User: The target is the bacterial molybdopterin synthase sulfur carrier subunit.

Target sequence: MEITVKLFAMFRVGRFAAGTYKYREGITPADIAGELKIPEREVGIVLVNSRHAKLDHRLFEGDTLSLFPLVGGG

Starting minibinder: GELKNPFVIVTDVVEDKDGDYAIVKATVYFTDDNDKPVRVDNVLLYAWRNGDNINYAGLVRDPDTGKVKVLVYSVPASDQ

Predicted structure:
């Protein structure tokens, strides 16, 4: 299953800005964040296909996942 | 939960990351859970281009309830 992963701000440091990777069926944003060593508490916004999603949202073939750190909201 | 009926007016560009994305300051209008209009100033948002659109995302605190919701907002780049 191929997922495009986009990272913003400090999540890119030591990682990447965007890429398309193969993952197992049923993977979630939490699972991908864990693989990337991004603590869940640092994730401010999760988007899947430009729509707000939760960290436990199930991803599907061809999805685009975007992870944003907190920027000062709250 | 996403904000209902969001509308974003960018008031300042706080940070520009090589034309890849920016952090902007904006005034955000939206409809709350009681169908009342709300206006919040000085909201920090990520802004980035996706195809022919400019996308915005950020956390917005409703000043009346204290609830934090996610803004997801997209406009044609020609309107910016």

All structures and binding outcomes here are computed predictions, with no experiment behind them.

The first trial is Tyr46→Glu in the binder. What is the predicted effect on binding?

Model: Decline. Tyr46, on the binder's third strand, rests against the target's Phe8, Ala9, Phe68 and Val71 and hydrogen-bonds to the backbone of Pro69. With glutamate, the binder cannot be placed reliably, so its new contacts are unknown. A charged carboxylate is probably a poor substitute for an aromatic ring on such a hydrophobic patch. The starting design stays.

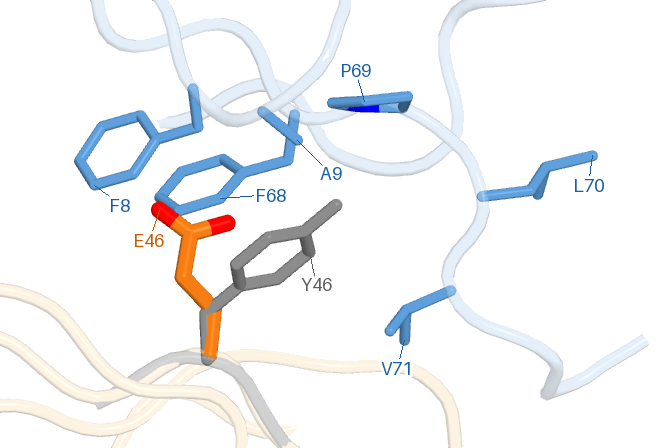
Tyr46→Glu is overlaid on the earlier design's pose, with the old side chain gray, the new one orange, and target residues including Phe8, Ala9, Phe68 and Val71 blue. These views use one predicted model apiece and draw its polar contacts as dashes; the text follows the consensus of the predictions, so the two can differ.

User: Is predicted binding gained or reduced with Asn55→Glu?

Model: Gained. Asn55, on the binder's fourth strand, only grazes the target's Ser50, whereas glutamate forms a hydrogen bond with that loop residue. Either the bond or the new negative charge could be helping, since the same target loop carries Arg51. The Glu55 variant becomes the best design so far.

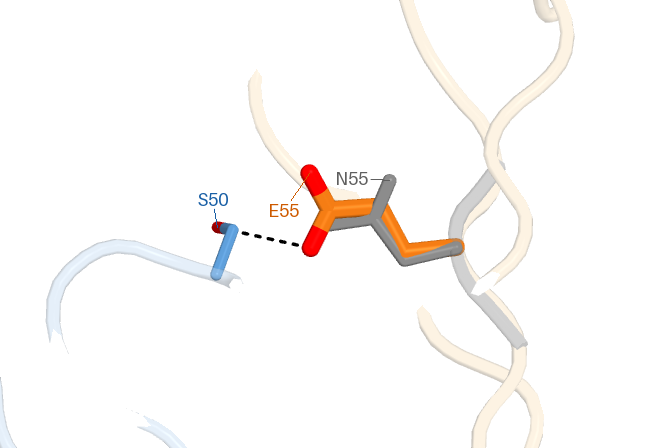
Asn55→Glu is shown with the target's Ser50.

User: Is modelled binding better after Glu55→Asp, or not?

Model: Better, yes. The shorter aspartate gives up the hydrogen bond and only brushes the target's Ser50, and the binder's Tyr46 loses its contact with target Ala9. These losses don't explain the gain, but they suggest the hydrogen bond is dispensable when the charge is kept. Asp55 is carried forward.

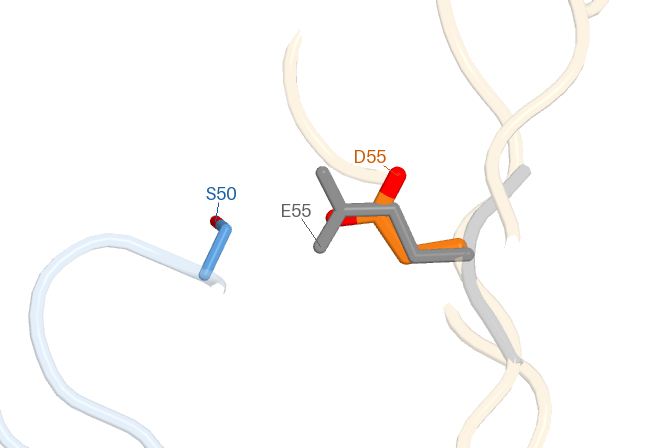
Glu55→Asp is shown beside the target's Ser50.

User: What verdict describes the predicted effect of Asp55→Leu?

Model: Decline. Leucine makes as little contact with the target's Ser50 as aspartate does. Elsewhere, binder Tyr46 regains target Ala9, but the salt bridge from binder Glu2 to target Arg51 disappears. A hydrophobic side chain probably suits this polar loop less well than an acidic one. The best design so far keeps Asp55.

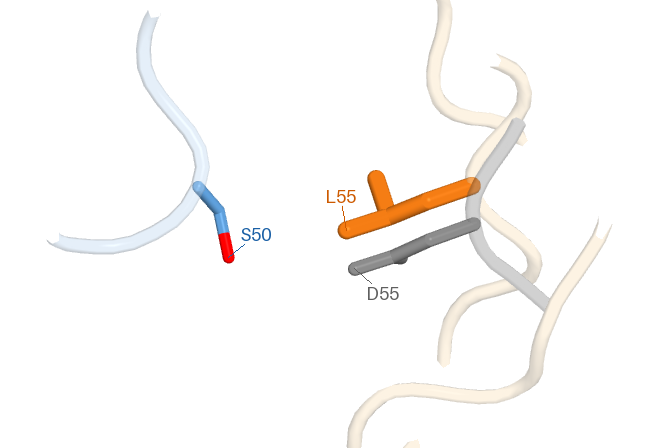
Asp55→Leu appears with the target's Ser50.

User: The next trial pairs Trp48→Tyr with Asp55→Glu. Is binding expected to rise or fall?

Model: To rise. On the binder's third strand, Trp48 lies against the target's Phe8, Leu47 and Phe68. Tyrosine keeps both phenylalanines and lets go of Leu47, while Glu55 restores the hydrogen bond to target Ser50. Two other contacts appear: binder Ala57 meets target Phe68, and binder Val72 meets target Leu47.

The smaller ring may let the neighbouring strands settle closer to the target, but this trial cannot assign the gain to either mutation. Both are carried forward.

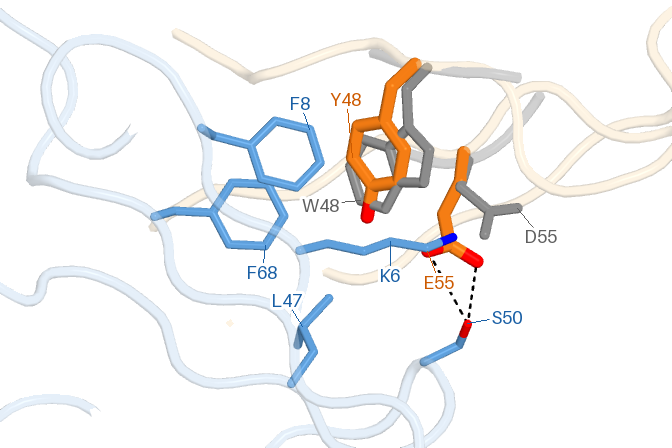
Trp48→Tyr and Asp55→Glu are shown with the target's Lys6, Phe8, Leu47, Ser50 and Phe68.

User: Does Tyr46→Met make predicted binding better, or not?

Model: No, it's far worse. In the best design so far, the tyrosine covers the target's Phe8, Ala9, Phe68 and Val71, and with methionine no dependable bound arrangement emerges. Since both a charged and a nonpolar replacement do poorly, this patch seems to need the broad, rigid shape of the ring. Tyr46 stays.

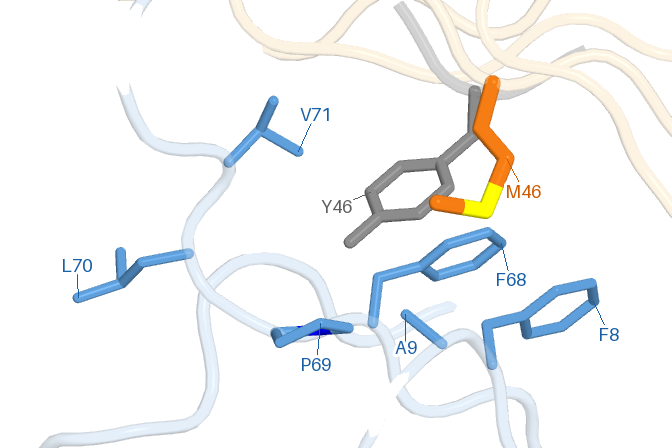
Tyr46→Met is shown among the target's Phe8, Ala9, Phe68, Pro69, Leu70 and Val71.

User: Sum up the modelled effect of Tyr21→Trp together with Glu55→Arg.

Model: A large decline. Tyr21, on the binder's second strand, sits against the target's Phe8, Ala9 and Arg12 and hydrogen-bonds to the Ala9 backbone. Tryptophan retains only the packing against Ala9. Arg55 still hydrogen-bonds to target Ser50, but the binder's Asn50 loses its own bond to that serine.

The bulkier ring, which has no hydroxyl, may fit poorly, and a positive charge may be unwelcome near target Arg51. The two effects can't be separated, and neither mutation is kept.

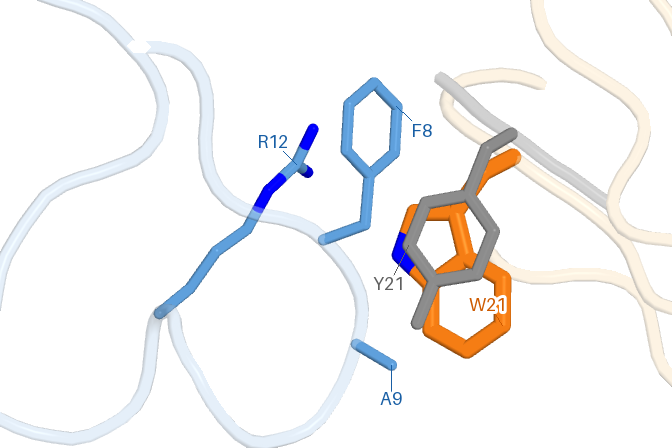
Tyr21→Trp is shown with the target's Phe8, Ala9 and Arg12.

User: Is computed binding gained or reduced with Asn53→Tyr?

Model: Neither; it's about the same. Position 53 is on the binder's fourth strand, and neither side chain makes lasting contact with the target, so the added ring apparently has nothing to rest on. Asn53 is retained.

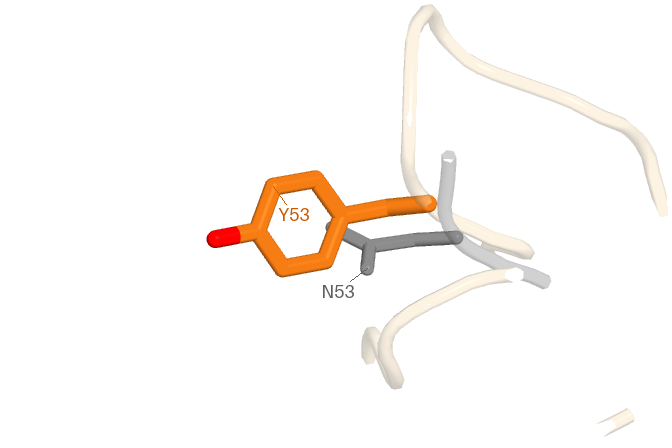
Asn53→Tyr is shown with no target residue close enough to draw.

User: Is binding expected to be better after Ala57→Ser?

Model: No, much worse. Ala57, also on the fourth strand, sets its methyl group against the target's Phe68. Serine only skims Ile45, Leu47 and Phe68 on the target. The likely cost is a hydroxyl that must shed water among hydrophobic side chains, with no hydrogen bond to the target in return. Ala57 stays.

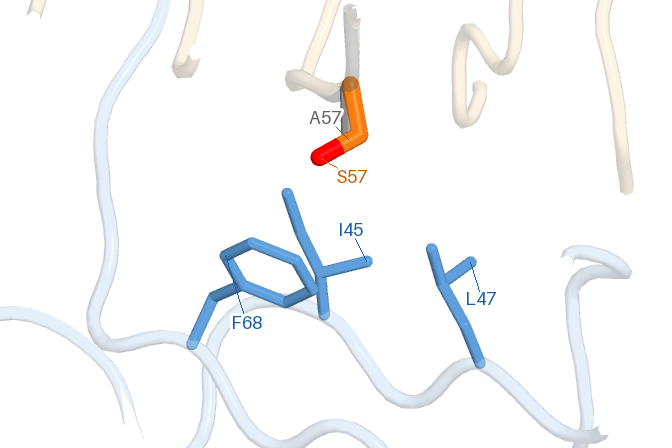
Ala57→Ser appears with the target's Ile45, Leu47 and Phe68.

User: What does Val72→Met do to predicted binding?

Model: Decline. Val72, on the binder's fifth strand, leans on the target's Leu47. Methionine keeps that contact and also reaches target Ser50, so lost contacts don't explain the result. A long, flexible side chain may cost more to hold in place than valine, whose branched shape suits a strand. Val72 is kept.

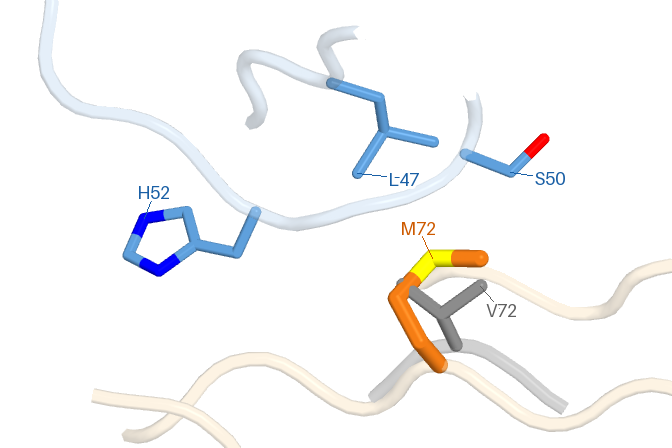
Val72→Met is shown with the target's Leu47, Ser50 and His52.

User: Does Tyr48→Leu strengthen or weaken modelled binding?

Model: It weakens it greatly. Leucine still touches the target's Phe8 and Phe68, as tyrosine does, but binder Ala57 comes away from target Phe68 and binder Val72 from target Leu47. Those contacts are also absent with tryptophan at 48, which suggests that tyrosine has the size and shape to let the surrounding sheet fit. Tyr48 remains.

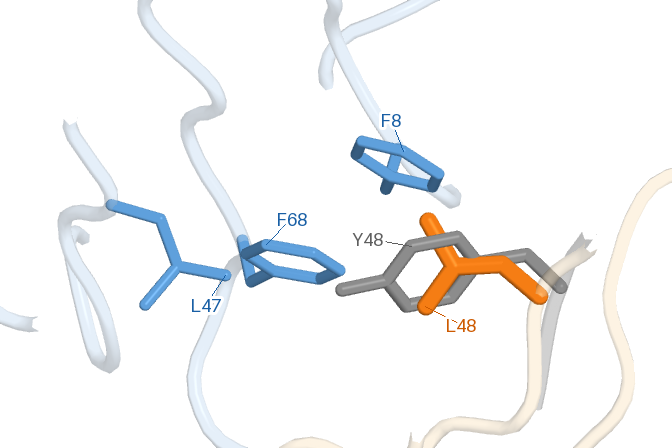
Tyr48→Leu is shown beside the target's Phe8, Leu47 and Phe68.

User: Is predicted binding better after Glu55→Met, or not?

Model: No, it's far worse. The hydrogen bond to the target's Ser50 gives way to a glancing contact, and binder Val72 loses target Leu47. The missing bond is unlikely to be the whole reason, because aspartate does well without it. Together with the leucine trial, this points to a preference for negative charge at 55. Glu55 stays.

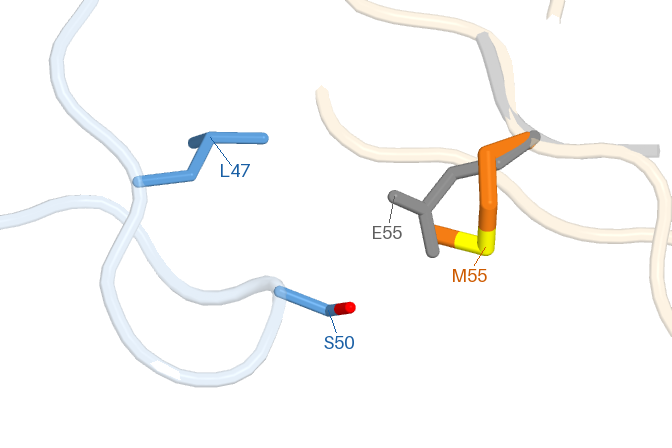
Glu55→Met appears with the target's Leu47 and Ser50.

User: Give a verdict on the computed effect of the binder mutation Asn50→Asp.

Model: Decline. Both side chains hydrogen-bond from the third strand to the target's Ser50, so the contacts offer no explanation. One possibility is that a second carboxylate is unfavorable when binder Glu55 already engages the same serine. The best design so far keeps Asn50.

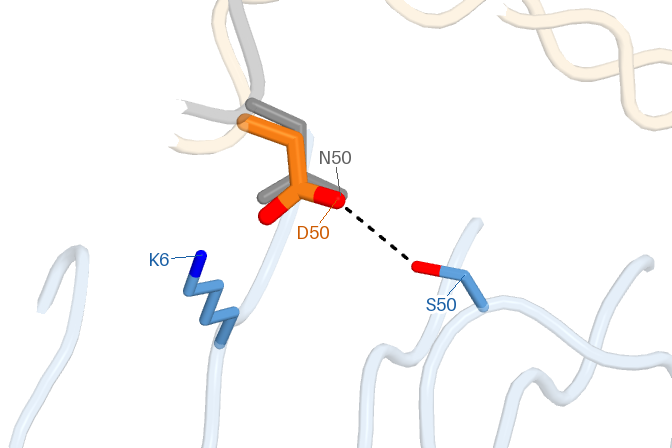
The binder's Asn50→Asp is shown with the target's Lys6 and Ser50.

User: Is predicted binding gained or reduced with Ile9→Val?

Model: Neither; it's essentially unchanged. This position on the binder's first strand has no persistent contact with the target in either form. Both residues are branched, hydrophobic and comfortable in strands, so the fold probably changes little. Ile9 stays.

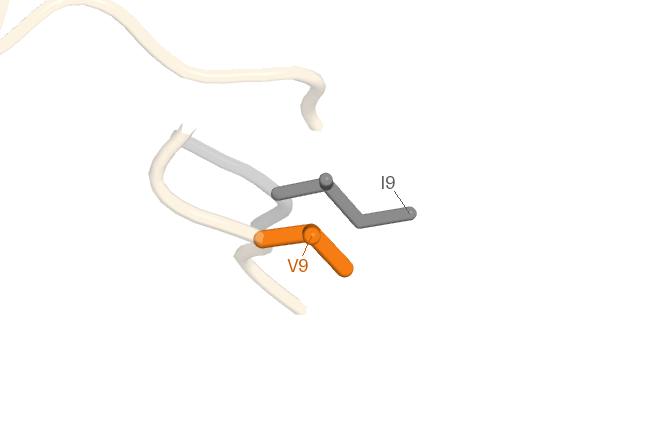
Ile9→Val is shown without target residues, as none lies near enough.

User: Does modelled binding improve with Val70→Thr?

Model: Yes, it improves. Val70, on the binder's fifth strand, lies against the target's His52. Threonine has nearly the same shape and preserves that packing while adding a hydrogen bond to the histidine. That bond is the likely source of the gain: unlike serine at 57, this hydroxyl finds a polar partner on the target. Thr70 joins the best design so far.

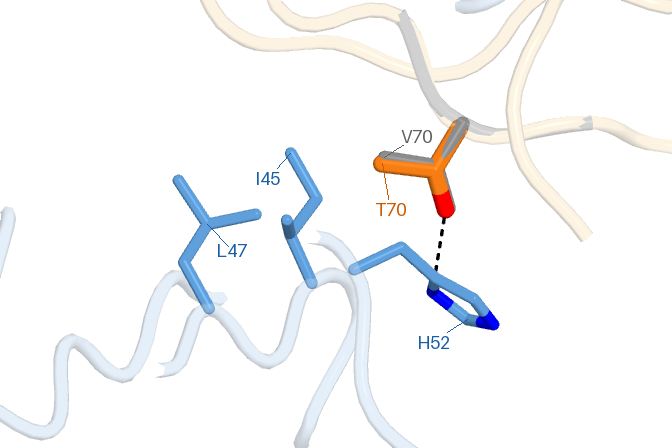
Val70→Thr is shown with the target's Ile45, Leu47 and His52.

User: What is the predicted consequence of Gly1→Phe?

Model: Decline. Gly1, in the loop at the binder's N-terminus, hydrogen-bonds through its backbone to the target's His52. Phenylalanine loses that bond and hardly reaches the histidine. Glycine's small size and flexibility probably let the backbone approach closely. Gly1 is retained.

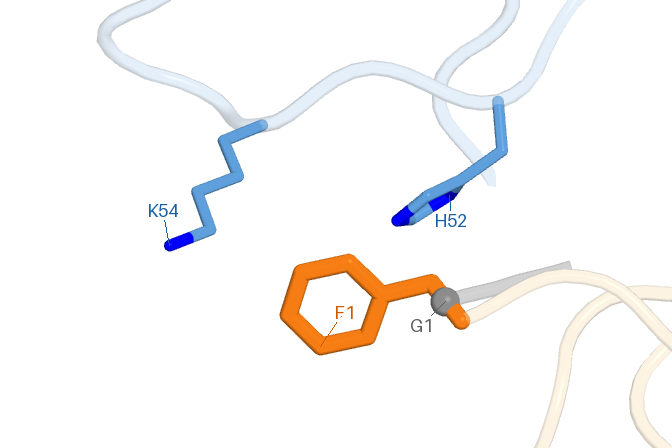
Gly1→Phe appears with the target's His52 and Lys54.

User: Is computed binding gained or reduced when Val38→Gln and Leu45→Ala come together?

Model: Gained. Both positions are on the binder's third strand, and neither holds a stable contact with the target before or after, so the contacts don't account for the result. Position 45 lies between Leu44 and Tyr46, which both meet the target, and an indirect effect on the sheet is conceivable. Neither mutation is tested alone, and both are carried forward.

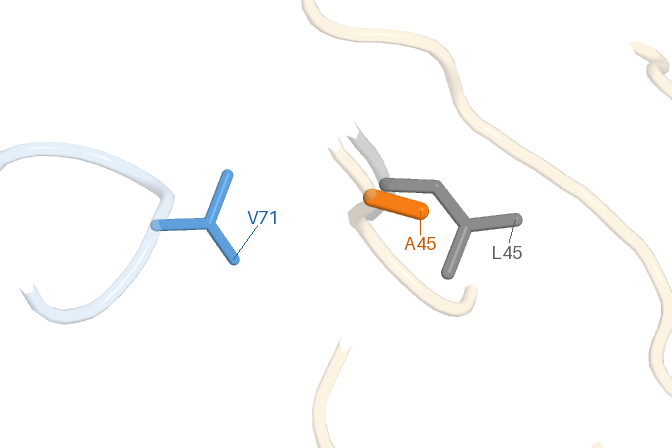
Leu45→Ala is shown with the target's Val71.

User: Is binding predicted to be better after Val72→Arg, or not?

Model: No, it's much worse. Arginine abandons valine's contact with the target's Leu47. It lies along target Ser50 and Arg51 and hydrogen-bonds to the Ser50 backbone, bringing its positive charge close to that of Arg51. Repulsion and the lost hydrophobic contact probably outweigh the new bond. Val72 stays.

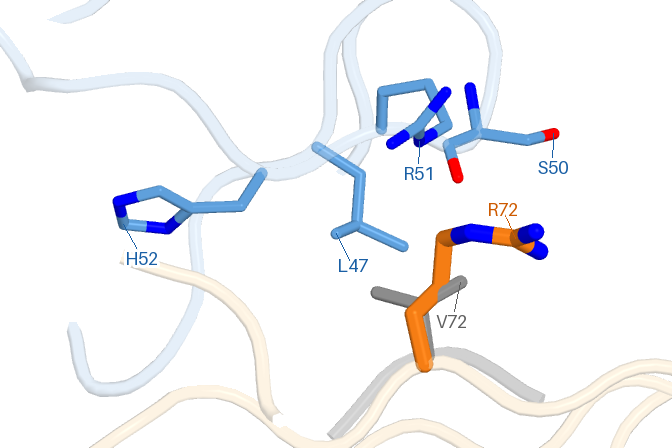
Val72→Arg is shown with the target's Leu47, Ser50, Arg51 and His52.

User: Which design ranks best overall?

Model: The one carrying Val38→Gln, Leu45→Ala, Trp48→Tyr, Asn55→Glu and Val70→Thr. Its predicted binding is far better than that of the starting design, and its interface is modelled with confidence.

Final sequence: GELKNPFVIVTDVVEDKDGDYAIVKATVYFTDDNDKPQRVDNVLAYAYRNGDNIEYAGLVRDPDTGKVKTLVYSVPASDQ

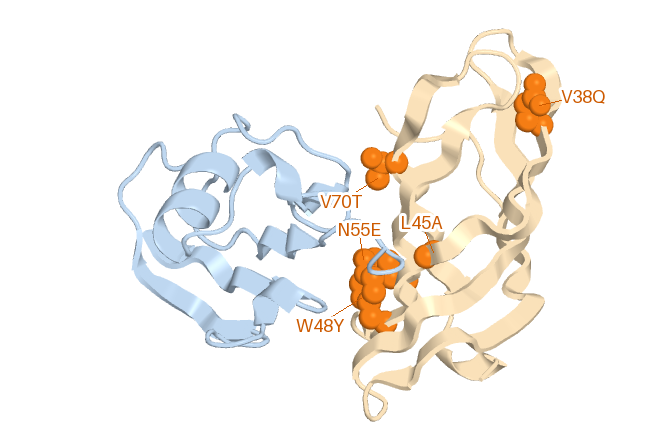
The whole final complex is shown with the target pale blue, the binder pale orange, and the side chains that differ from the start as orange spheres.

User: What does this target want from a binder?

Model: The predictions favor a sheet that presents tyrosines at binder positions 21, 46 and 48 to the hydrophobic patch around the target's Phe8, Ala9 and Phe68. Single mutations support Tyr46 and Tyr48, while the evidence for Tyr21 comes from its contacts and a paired change. Beside these rings, small nonpolar side chains do best: Ala57 against target Phe68 and Val72 against target Leu47. Binder Leu44 and Leu59 extend the packing to target Val71 and Ile45, respectively, though neither is varied.

Along the target loop from Ser50 to His52, the predictions favor polar partners on the binder: an acidic residue at 55, a neutral asparagine at 50 and a threonine at 70, with glycine at position 1 offering its backbone. Salt bridges from binder Glu2 to target Arg51 and from binder Asp20 to target Arg12 complete the modelled interface, although no trial tests them directly.

They disfavor replacing the rings at 46 and 48 with nonaromatic side chains, adding a hydroxyl at 57, making 55 hydrophobic, putting a carboxylate at 50 or a bulky residue at 1, and lengthening 72, especially with a positive charge that ends up beside the target's Arg51.